Sequence variants of a nanobody designed against a phosphopantetheine-binding protein

The target is a phosphopantetheine-binding protein from Actinomycetes.

Target sequence: MKPHTTDVPETFDALLATLTATAGMEDEELLPDDNLFELGLDSVTLTRLIGQWRAAGVTAPLADFLERPTPEEWWEIVRDSRTGAGAAATG

Starting nanobody, numbered sequentially along the chain: QVQLQESGGGLVQPGGSLRLSCAASGSLSGALLLGWYRQVPGKERELVATITSRGRTSFADSARGRFTISRGNAKNTVYLQMNNLKPEDTAVYYCWSLEDSDGLDFTWGQGTQVTVSS

Predicted complex (target, then binder):
């Protein structure tokens, strides 16, 4: 369990910071609607990050992140999947 | 574990085209993401193109508009069509796949050399 630098981001700004640090893009602007797989970033590194988030409690399937590949979409998935895990109120 | 074998690389003049093929030892129908990356010796790997299980494609800026990625009919092959090639495209090209698992099962091929010589 590695909670420190791979903790699930609790804000959109934290998610952006994690992505830029993971991608080695410190001091570069990552836009909310950039396609993460089109920025020249290592897809193995990006998918490993998703795996770490899922191990830390994000319940969304990996496929959701791959089909919605922007930071704002990833934030929506992360935010909602933690809420969805805690709100399993369906019958 | 599926094994991947690239082919189709070679020497081509600037402005030319190549089609890279990636043959899997089994079905790629379980793959969530398939793609190509390339590496020039002494430089970091560069993602070139990806395709998801639903067919969504993504391309690096250096490839957008010139390259296309597709799956073969039997779902055990991935193609990279490279048009309007430039000397900067010279690299070893690797196919890779990601299977849906908690362990993130990545598989890489051995690479195929593409050389674009002016």
């Amino acid at each position: 369990m590695k909670p420190h630098t791979t903790d699930v981001p609790e804000t959109f700004d934290a998610l952006l910071a994690t992505l830029t640090a993971t991608a080695g893009m410190e001091d570069e602007e990552l836009l909310p609607d950039d396609n993460l797989f089109e920025l020249g970033l290592d897809s193995v590194t990006l998918t490993r990050l998703i795996g770490q988030w899922r191990a830390a409690g994000v319940t969304a399937p990996l496929a959701d992140f791959l089909e919605r590949p922007t930071p704002e979409e990833w934030w929506e998935i992360v935010r909602d999947s933690r809420t969805g895990a805690g709100a399993a109120a369906t019958g | 574990q599926v094994q991947l074998q690239e082919s189709g690389g070679g020497l081509v003049q600037p402005g030319g085209s190549l089609r890279l093929s990636c043959a899997a030892s089994g079905s790629l129908s379980g793959a969530l993401l398939l793609g190509w990356y390339r590496q020039v010796p002494g430089k970091e790997r560069e993602l070139v193109a990806t395709i998801t299980s639903r067919g969504r494609t993504s391309f690096a800026d250096s490839a957008r508009g010139r390259f296309t990625i597709s799956r073969g009919n039997a779902k055990n092959t991935v193609y990279l069509q490279m048009n309007n090639l430039k000397p900067e495209d010279t690299a070893v090209y690797y196919c890779w796949s990601l299977e849906d698992s908690d362990g993130l099962d990545f598989t890489w091929g051995q690479g195929t050399q593409v050389t674009v010589s002016s």

All structures and binding effects described here are computed predictions, not measurements.

The L33V/R56F/F59I variant is predicted to weaken binding, so the starting nanobody remains the working design. Originally, binder L33 in CDR1 rests on target L66, while in CDR2, R56 lies against target E67 and P69 and the F59 backbone hydrogen-bonds to target E38. The variant cannot be placed reliably, and no single swap can be blamed.

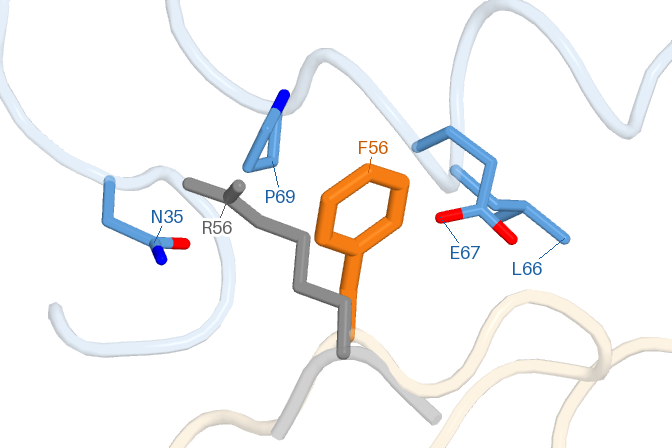
R56F is overlaid on the earlier pose near target E67 and P69, with the old side chain gray, the new one orange and target residues blue. The close-ups each come from a single predicted structure, whose polar contacts are dashed; a bond that most other predictions lack is treated as absent in the text.

R56K/F106M leaves computed binding about the same and is not kept. The swaps preserve a positive charge where the binder met target E67 and a hydrophobic side chain where CDR3 met target V44. That may explain the tolerance, although the new contacts are uncertain.

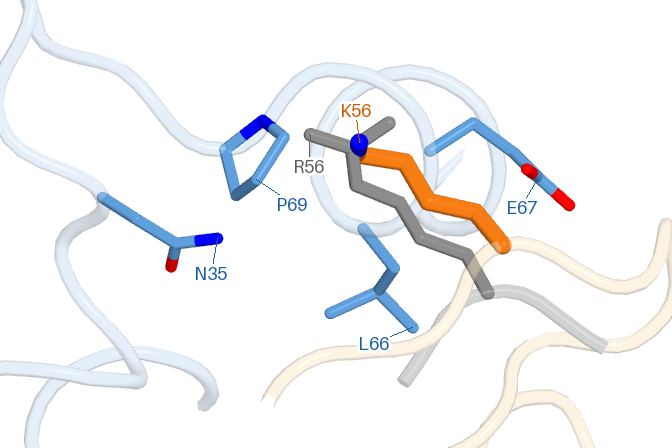
R56K is shown with target L66, E67 and P69.

With T52R, computed binding goes down, and the swap is dropped. The CDR2 threonine touches target L66 and E67 and hydrogen-bonds to the latter. Arginine could complement the glutamate's charge but may be too long for this space; no dependable pose is available to check.

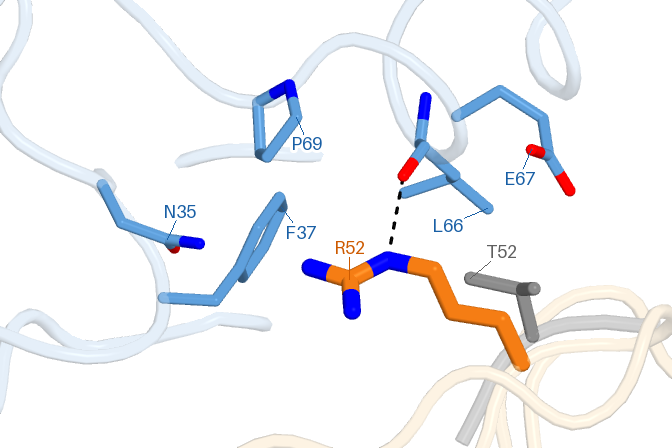
T52R is shown with target F37, L66 and E67.

L32K comes out behind in the prediction. The CDR1 leucine lies on target L62 and L66, a hydrophobic patch where burying a charge would probably be costly. The lysine's placement is unresolved, and leucine stays.

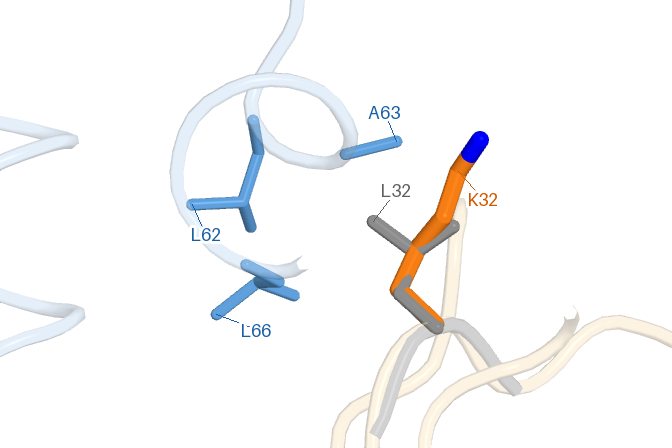
L32K is overlaid on the earlier pose beside target L62, A63 and L66.

Binder swap R54V is predicted to weaken binding and is discarded. The CDR2 arginine lies against target E67 and hydrogen-bonds to it through the binder backbone. A branched, nonpolar valine may suit this acidic neighbour poorly, though the variant's geometry is uncertain.

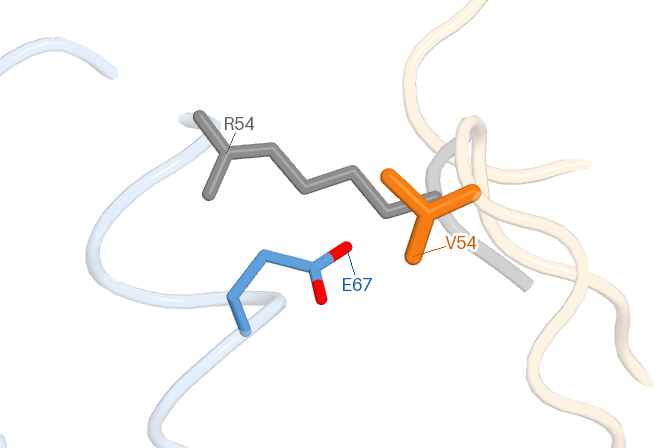
Binder R54V is shown beside target E67.

For R54K/D100R/S101M, the modelled interface deteriorates, and the working design stands. Beforehand, binder R54 engages target E67, while in CDR3, D100 has no stable partner and S101 grazes the target's own R54. Repulsion between that target arginine and the new binder R100 is conceivable, but without a reliable pose the cause stays open.

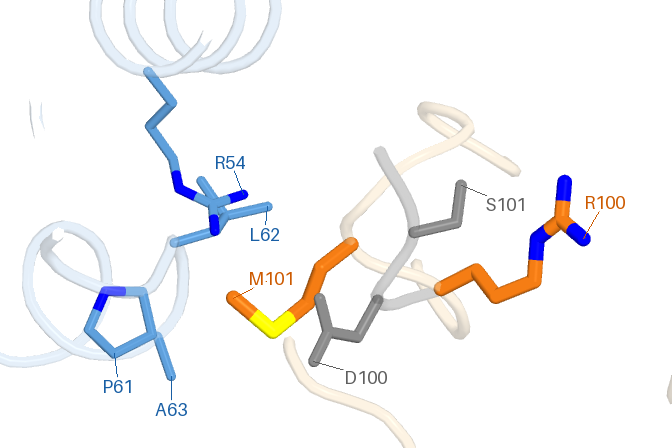
D100R and S101M are shown with target R54, P61, L62 and A63.

D102N comes out level in the prediction and is not adopted. Neither side chain holds a steady contact from this CDR3 position. Binder framework residue Y37 gains a hydrogen bond to the backbone of target S43, with no evident benefit.

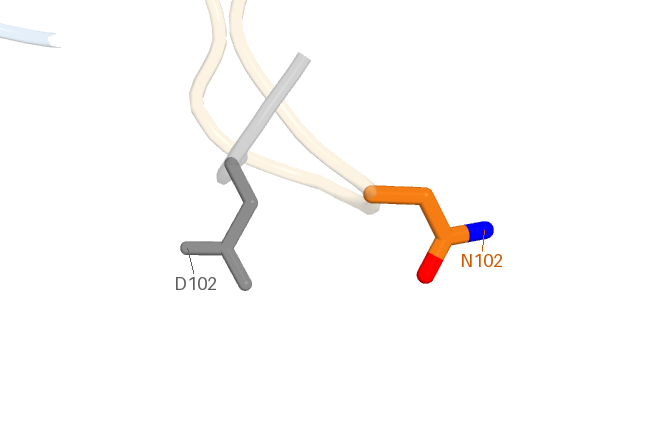
D102N is shown with the old binder overlaid on the new pose and no target residue close enough to draw.

Computed binding also holds steady with L104P, and leucine is retained. This CDR3 position trades contact with target R48 for T47 and L62. Elsewhere, binder D100 gains a salt bridge to target R54 and binder L32 reaches target A63, while binder T52 leaves target L66. The gains and losses may offset one another.

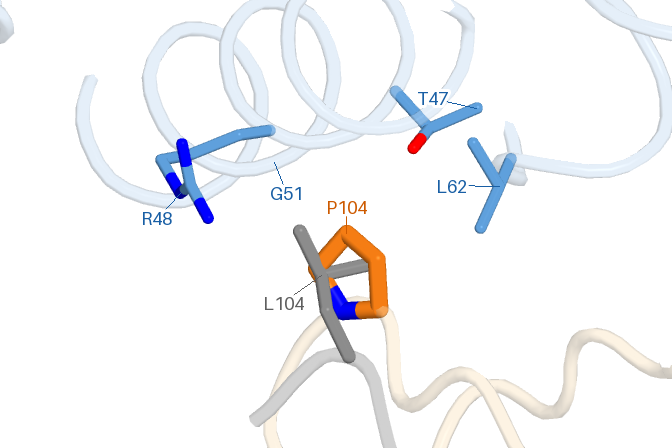
L104P is shown with target T47, R48, G51 and L62.

S58Y is predicted to strengthen binding, and this variant becomes the working design. The CDR2 serine hydrogen-bonds to target N35 and touches F37 and E38. Tyrosine lies against all three, reaches target P69 and hydrogen-bonds instead to the backbone of target L66. Its ring probably covers more surface while carrying a hydroxyl to a partner beyond serine's reach.

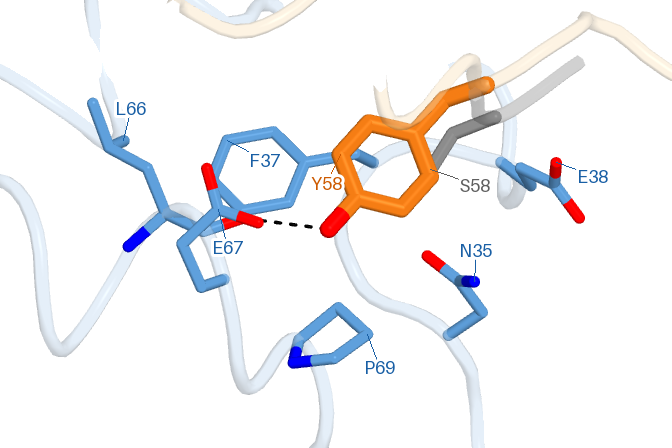
S58Y is shown with target N35, F37, E38, L66 and P69.

With R56M/Y58I/L104F, computed binding goes down sharply, and the variant is rejected. It replaces binder R56 and Y58, which hydrogen-bond to the target backbone at E67 and L66, respectively, and enlarges a residue lying against target R48 and L62. Losing both polar side chains is a plausible cause, but the swaps are not separated and no trustworthy pose emerges.

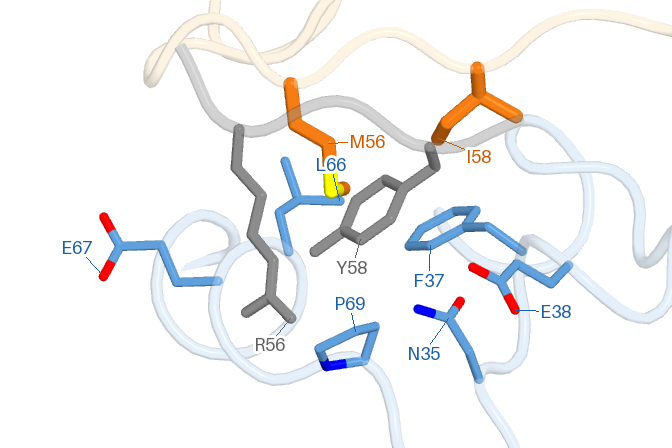
R56M and Y58I are shown with target F37, E38, L66, E67 and P69.

L32V/L98V/D105T comes out ahead in the prediction, and all three swaps are carried forward. Binder V32 touches target L62, A63 and L66, where the working design's leucine reached only L62. In CDR3, V98 keeps target T47 and adds L62, while position 105 has no lasting contact before or after. Elsewhere, binder R54 forms a salt bridge with target E67 as binder T52 lets go of it, and binder D100 hydrogen-bonds to the backbone of target L62. The shorter valines may let the loops settle closer, although no swap can be credited individually.

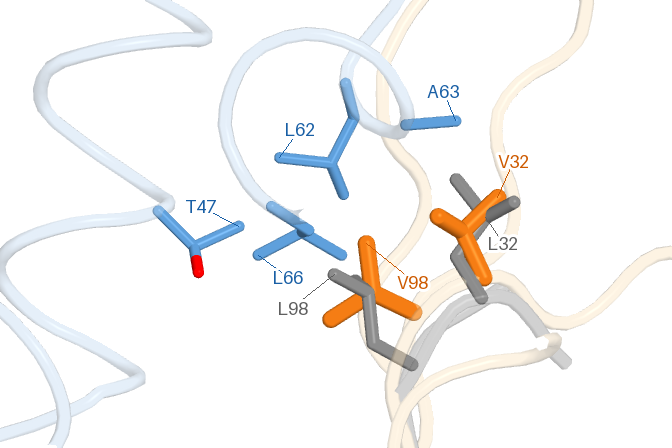
L32V and L98V are shown with target T47, L62, A63 and L66.

With F106E, the modelled interface improves, and the swap joins the working design. Phenylalanine lay against target T47 and R48; glutamate keeps the R48 contact and adds a salt bridge to it. Binder L104 also gains contact with target I50. Pairing the charge on this target helix appears more useful than covering it with a ring.

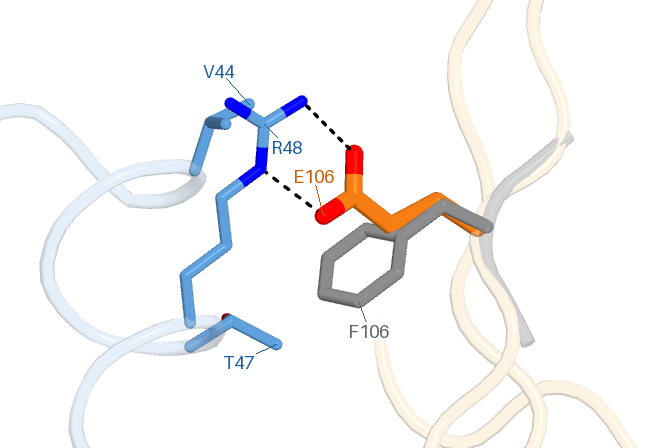
F106E is shown with target V44, T47 and R48.

S53P comes out far behind in the prediction and is dropped. Neither residue makes a steady target contact, and the loss of contact between binder V32 and target A63 hardly explains so large an effect. Proline restricts the backbone and removes an amide hydrogen, so it may distort CDR2.

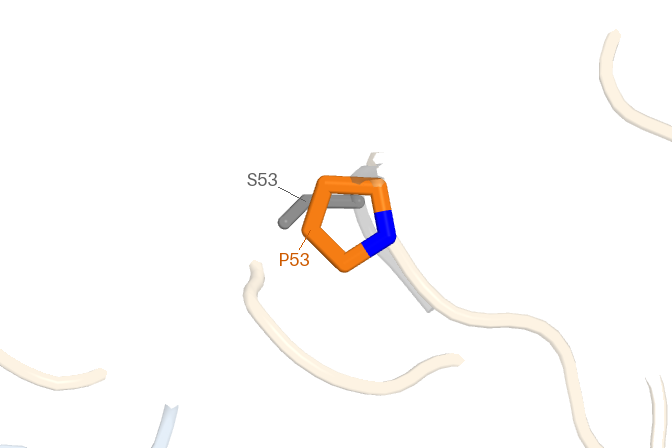
S53P is shown with no target residue close enough to draw.

L104I makes little difference to computed binding and is not retained. Leucine touches target T47, I50, G51 and L62, whereas isoleucine keeps only I50 and L62. Binder V32 and V98 also lose target A63 and T47, respectively. The remaining hydrophobic contacts appear to be enough.

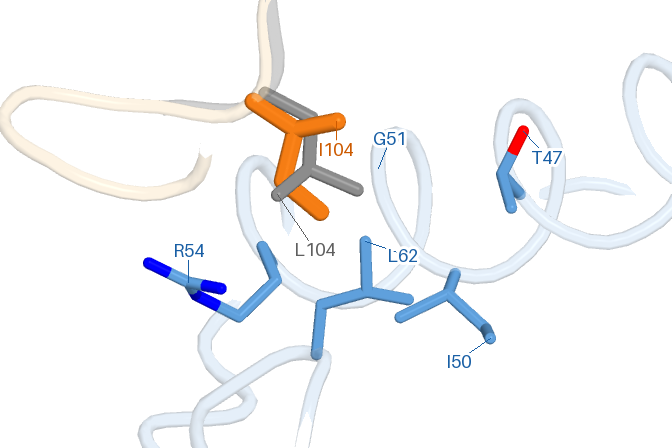
L104I is shown with target T47, I50, G51 and L62.

V32R/L104F is predicted to weaken binding greatly, leaving the working design unchanged. Both original residues touch target L62, and the variant has no reliable placement. Arginine would bring charge to the hydrophobic patch, as L32K did, and phenylalanine may crowd the target helix at I50 and G51. Either or both could be responsible.

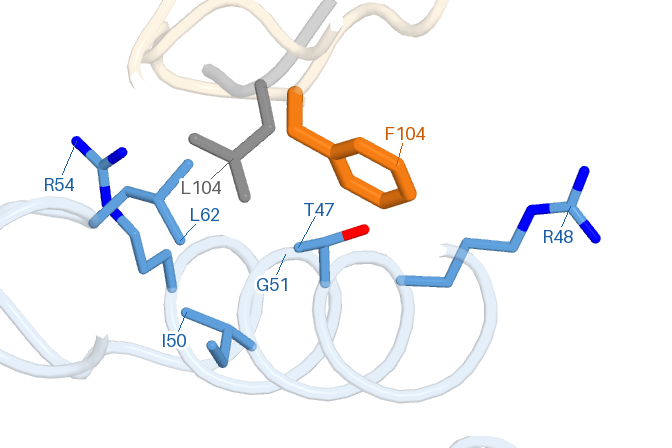
L104F is shown with target T47, I50, G51 and L62.

With W96L/S101Y/E106W, the modelled interface deteriorates markedly, and none of the swaps is kept. In CDR3, W96 spans target S43, V44 and T47, whereas leucine only brushes V44. Binder W106 covers target V44, T47 and R48 but forfeits the salt bridge, and binder Y101 finds no stable partner. The new tryptophan contacts apparently cannot make up for the combined losses.

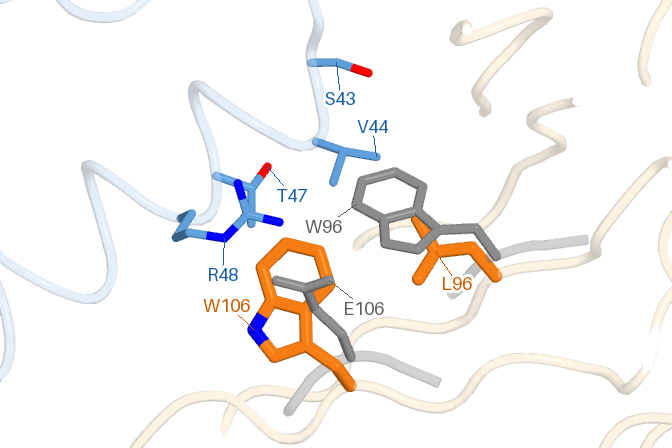
W96L and E106W are shown with target S43, V44, T47 and R48.

Computed binding goes down steeply for Y58I/W96F, which is also discarded. Binder Y58, by now touching target F37 and E38, gives way to an isoleucine that reaches only F37. Binder F96 keeps target V44 but loses S43 and T47. Both smaller side chains cover less of the target, which probably accounts for the decline, though their shares are unknown.

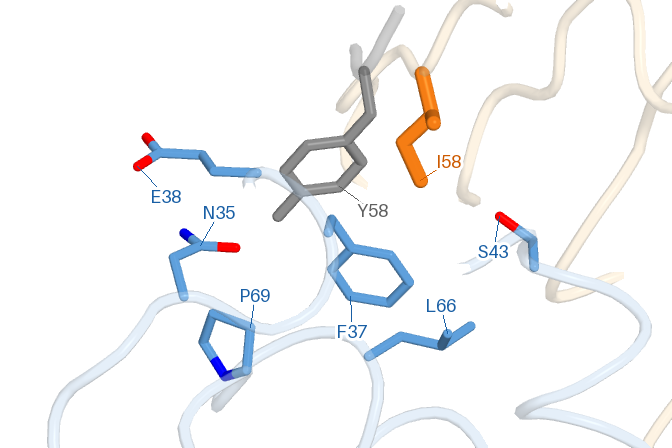
Y58I is shown with target N35, F37, E38 and L66.

With binder swaps L33Y/R54S, computed binding goes up, and both enter the working design. Leucine touched only target L66; tyrosine keeps that contact, adds target F37 and S43, and hydrogen-bonds to S43. Binder S54 hydrogen-bonds to target E67, against which arginine had rested, offering a polar group that the earlier valine lacked. Either swap may contribute, and together they appear to outweigh lost packing between binder L47 and target G40 and between binder D100 and target L62.

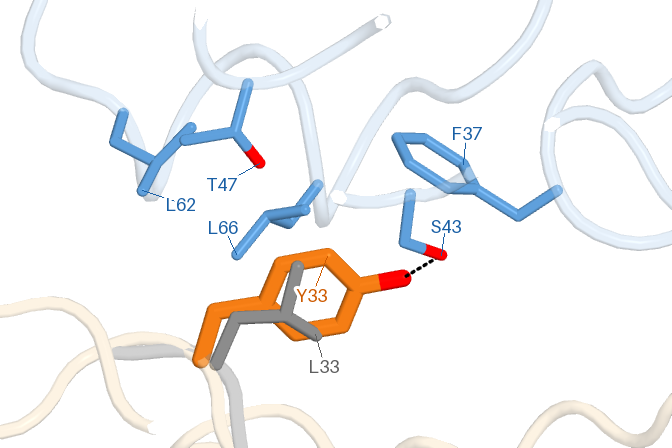
L33Y is shown with target F37, S43 and L66.

The best design overall carries L32V/L33Y/R54S/S58Y/L98V/D105T/F106E. It comes out far ahead of the starting nanobody in the prediction, with moderate confidence in its modelled interface.

Final sequence: QVQLQESGGGLVQPGGSLRLSCAASGSLSGAVYLGWYRQVPGKERELVATITSSGRTYFADSARGRFTISRGNAKNTVYLQMNNLKPEDTAVYYCWSVEDSDGLTETWGQGTQVTVSS

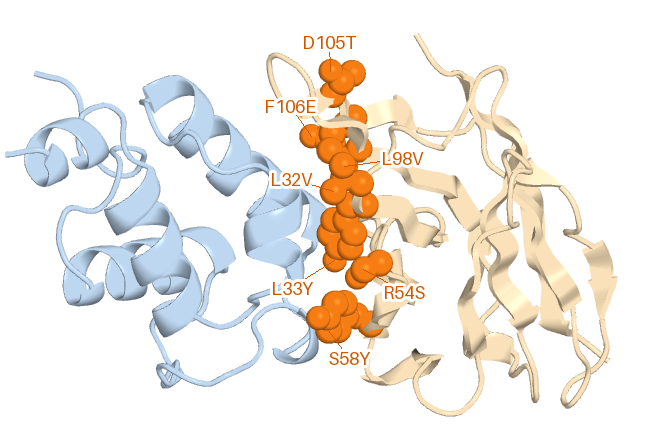
The final complex is shown with the target pale blue, the binder pale orange and side chains that differ from the start as orange spheres.

For this target, the predictions favor compact aliphatic side chains at binder positions 32, 98 and 104, gathered around target L62. They favor large aromatics alongside: binder Y33 across target F37, S43 and L66, binder Y58 on target F37 and E38, and binder W96 along target S43, V44 and T47. Binder framework residues Y37 and W108 add further cover on target V44. The target's charged residues are met by polar partners, with binder E106 pairing with target R48, binder D100 with target R54, and binder S54 and R56 with target E67. Of the adopted swaps, only S58Y and F106E show a predicted benefit in isolation.

The predictions disfavor positive charge at binder position 32, arginine at 52, proline at 53 and valine at 54. On evidence from combined swaps only, they also argue against shrinking W96, placing isoleucine at 58 or phenylalanine at 104, and trading the salt bridge at 106 for aromatic bulk.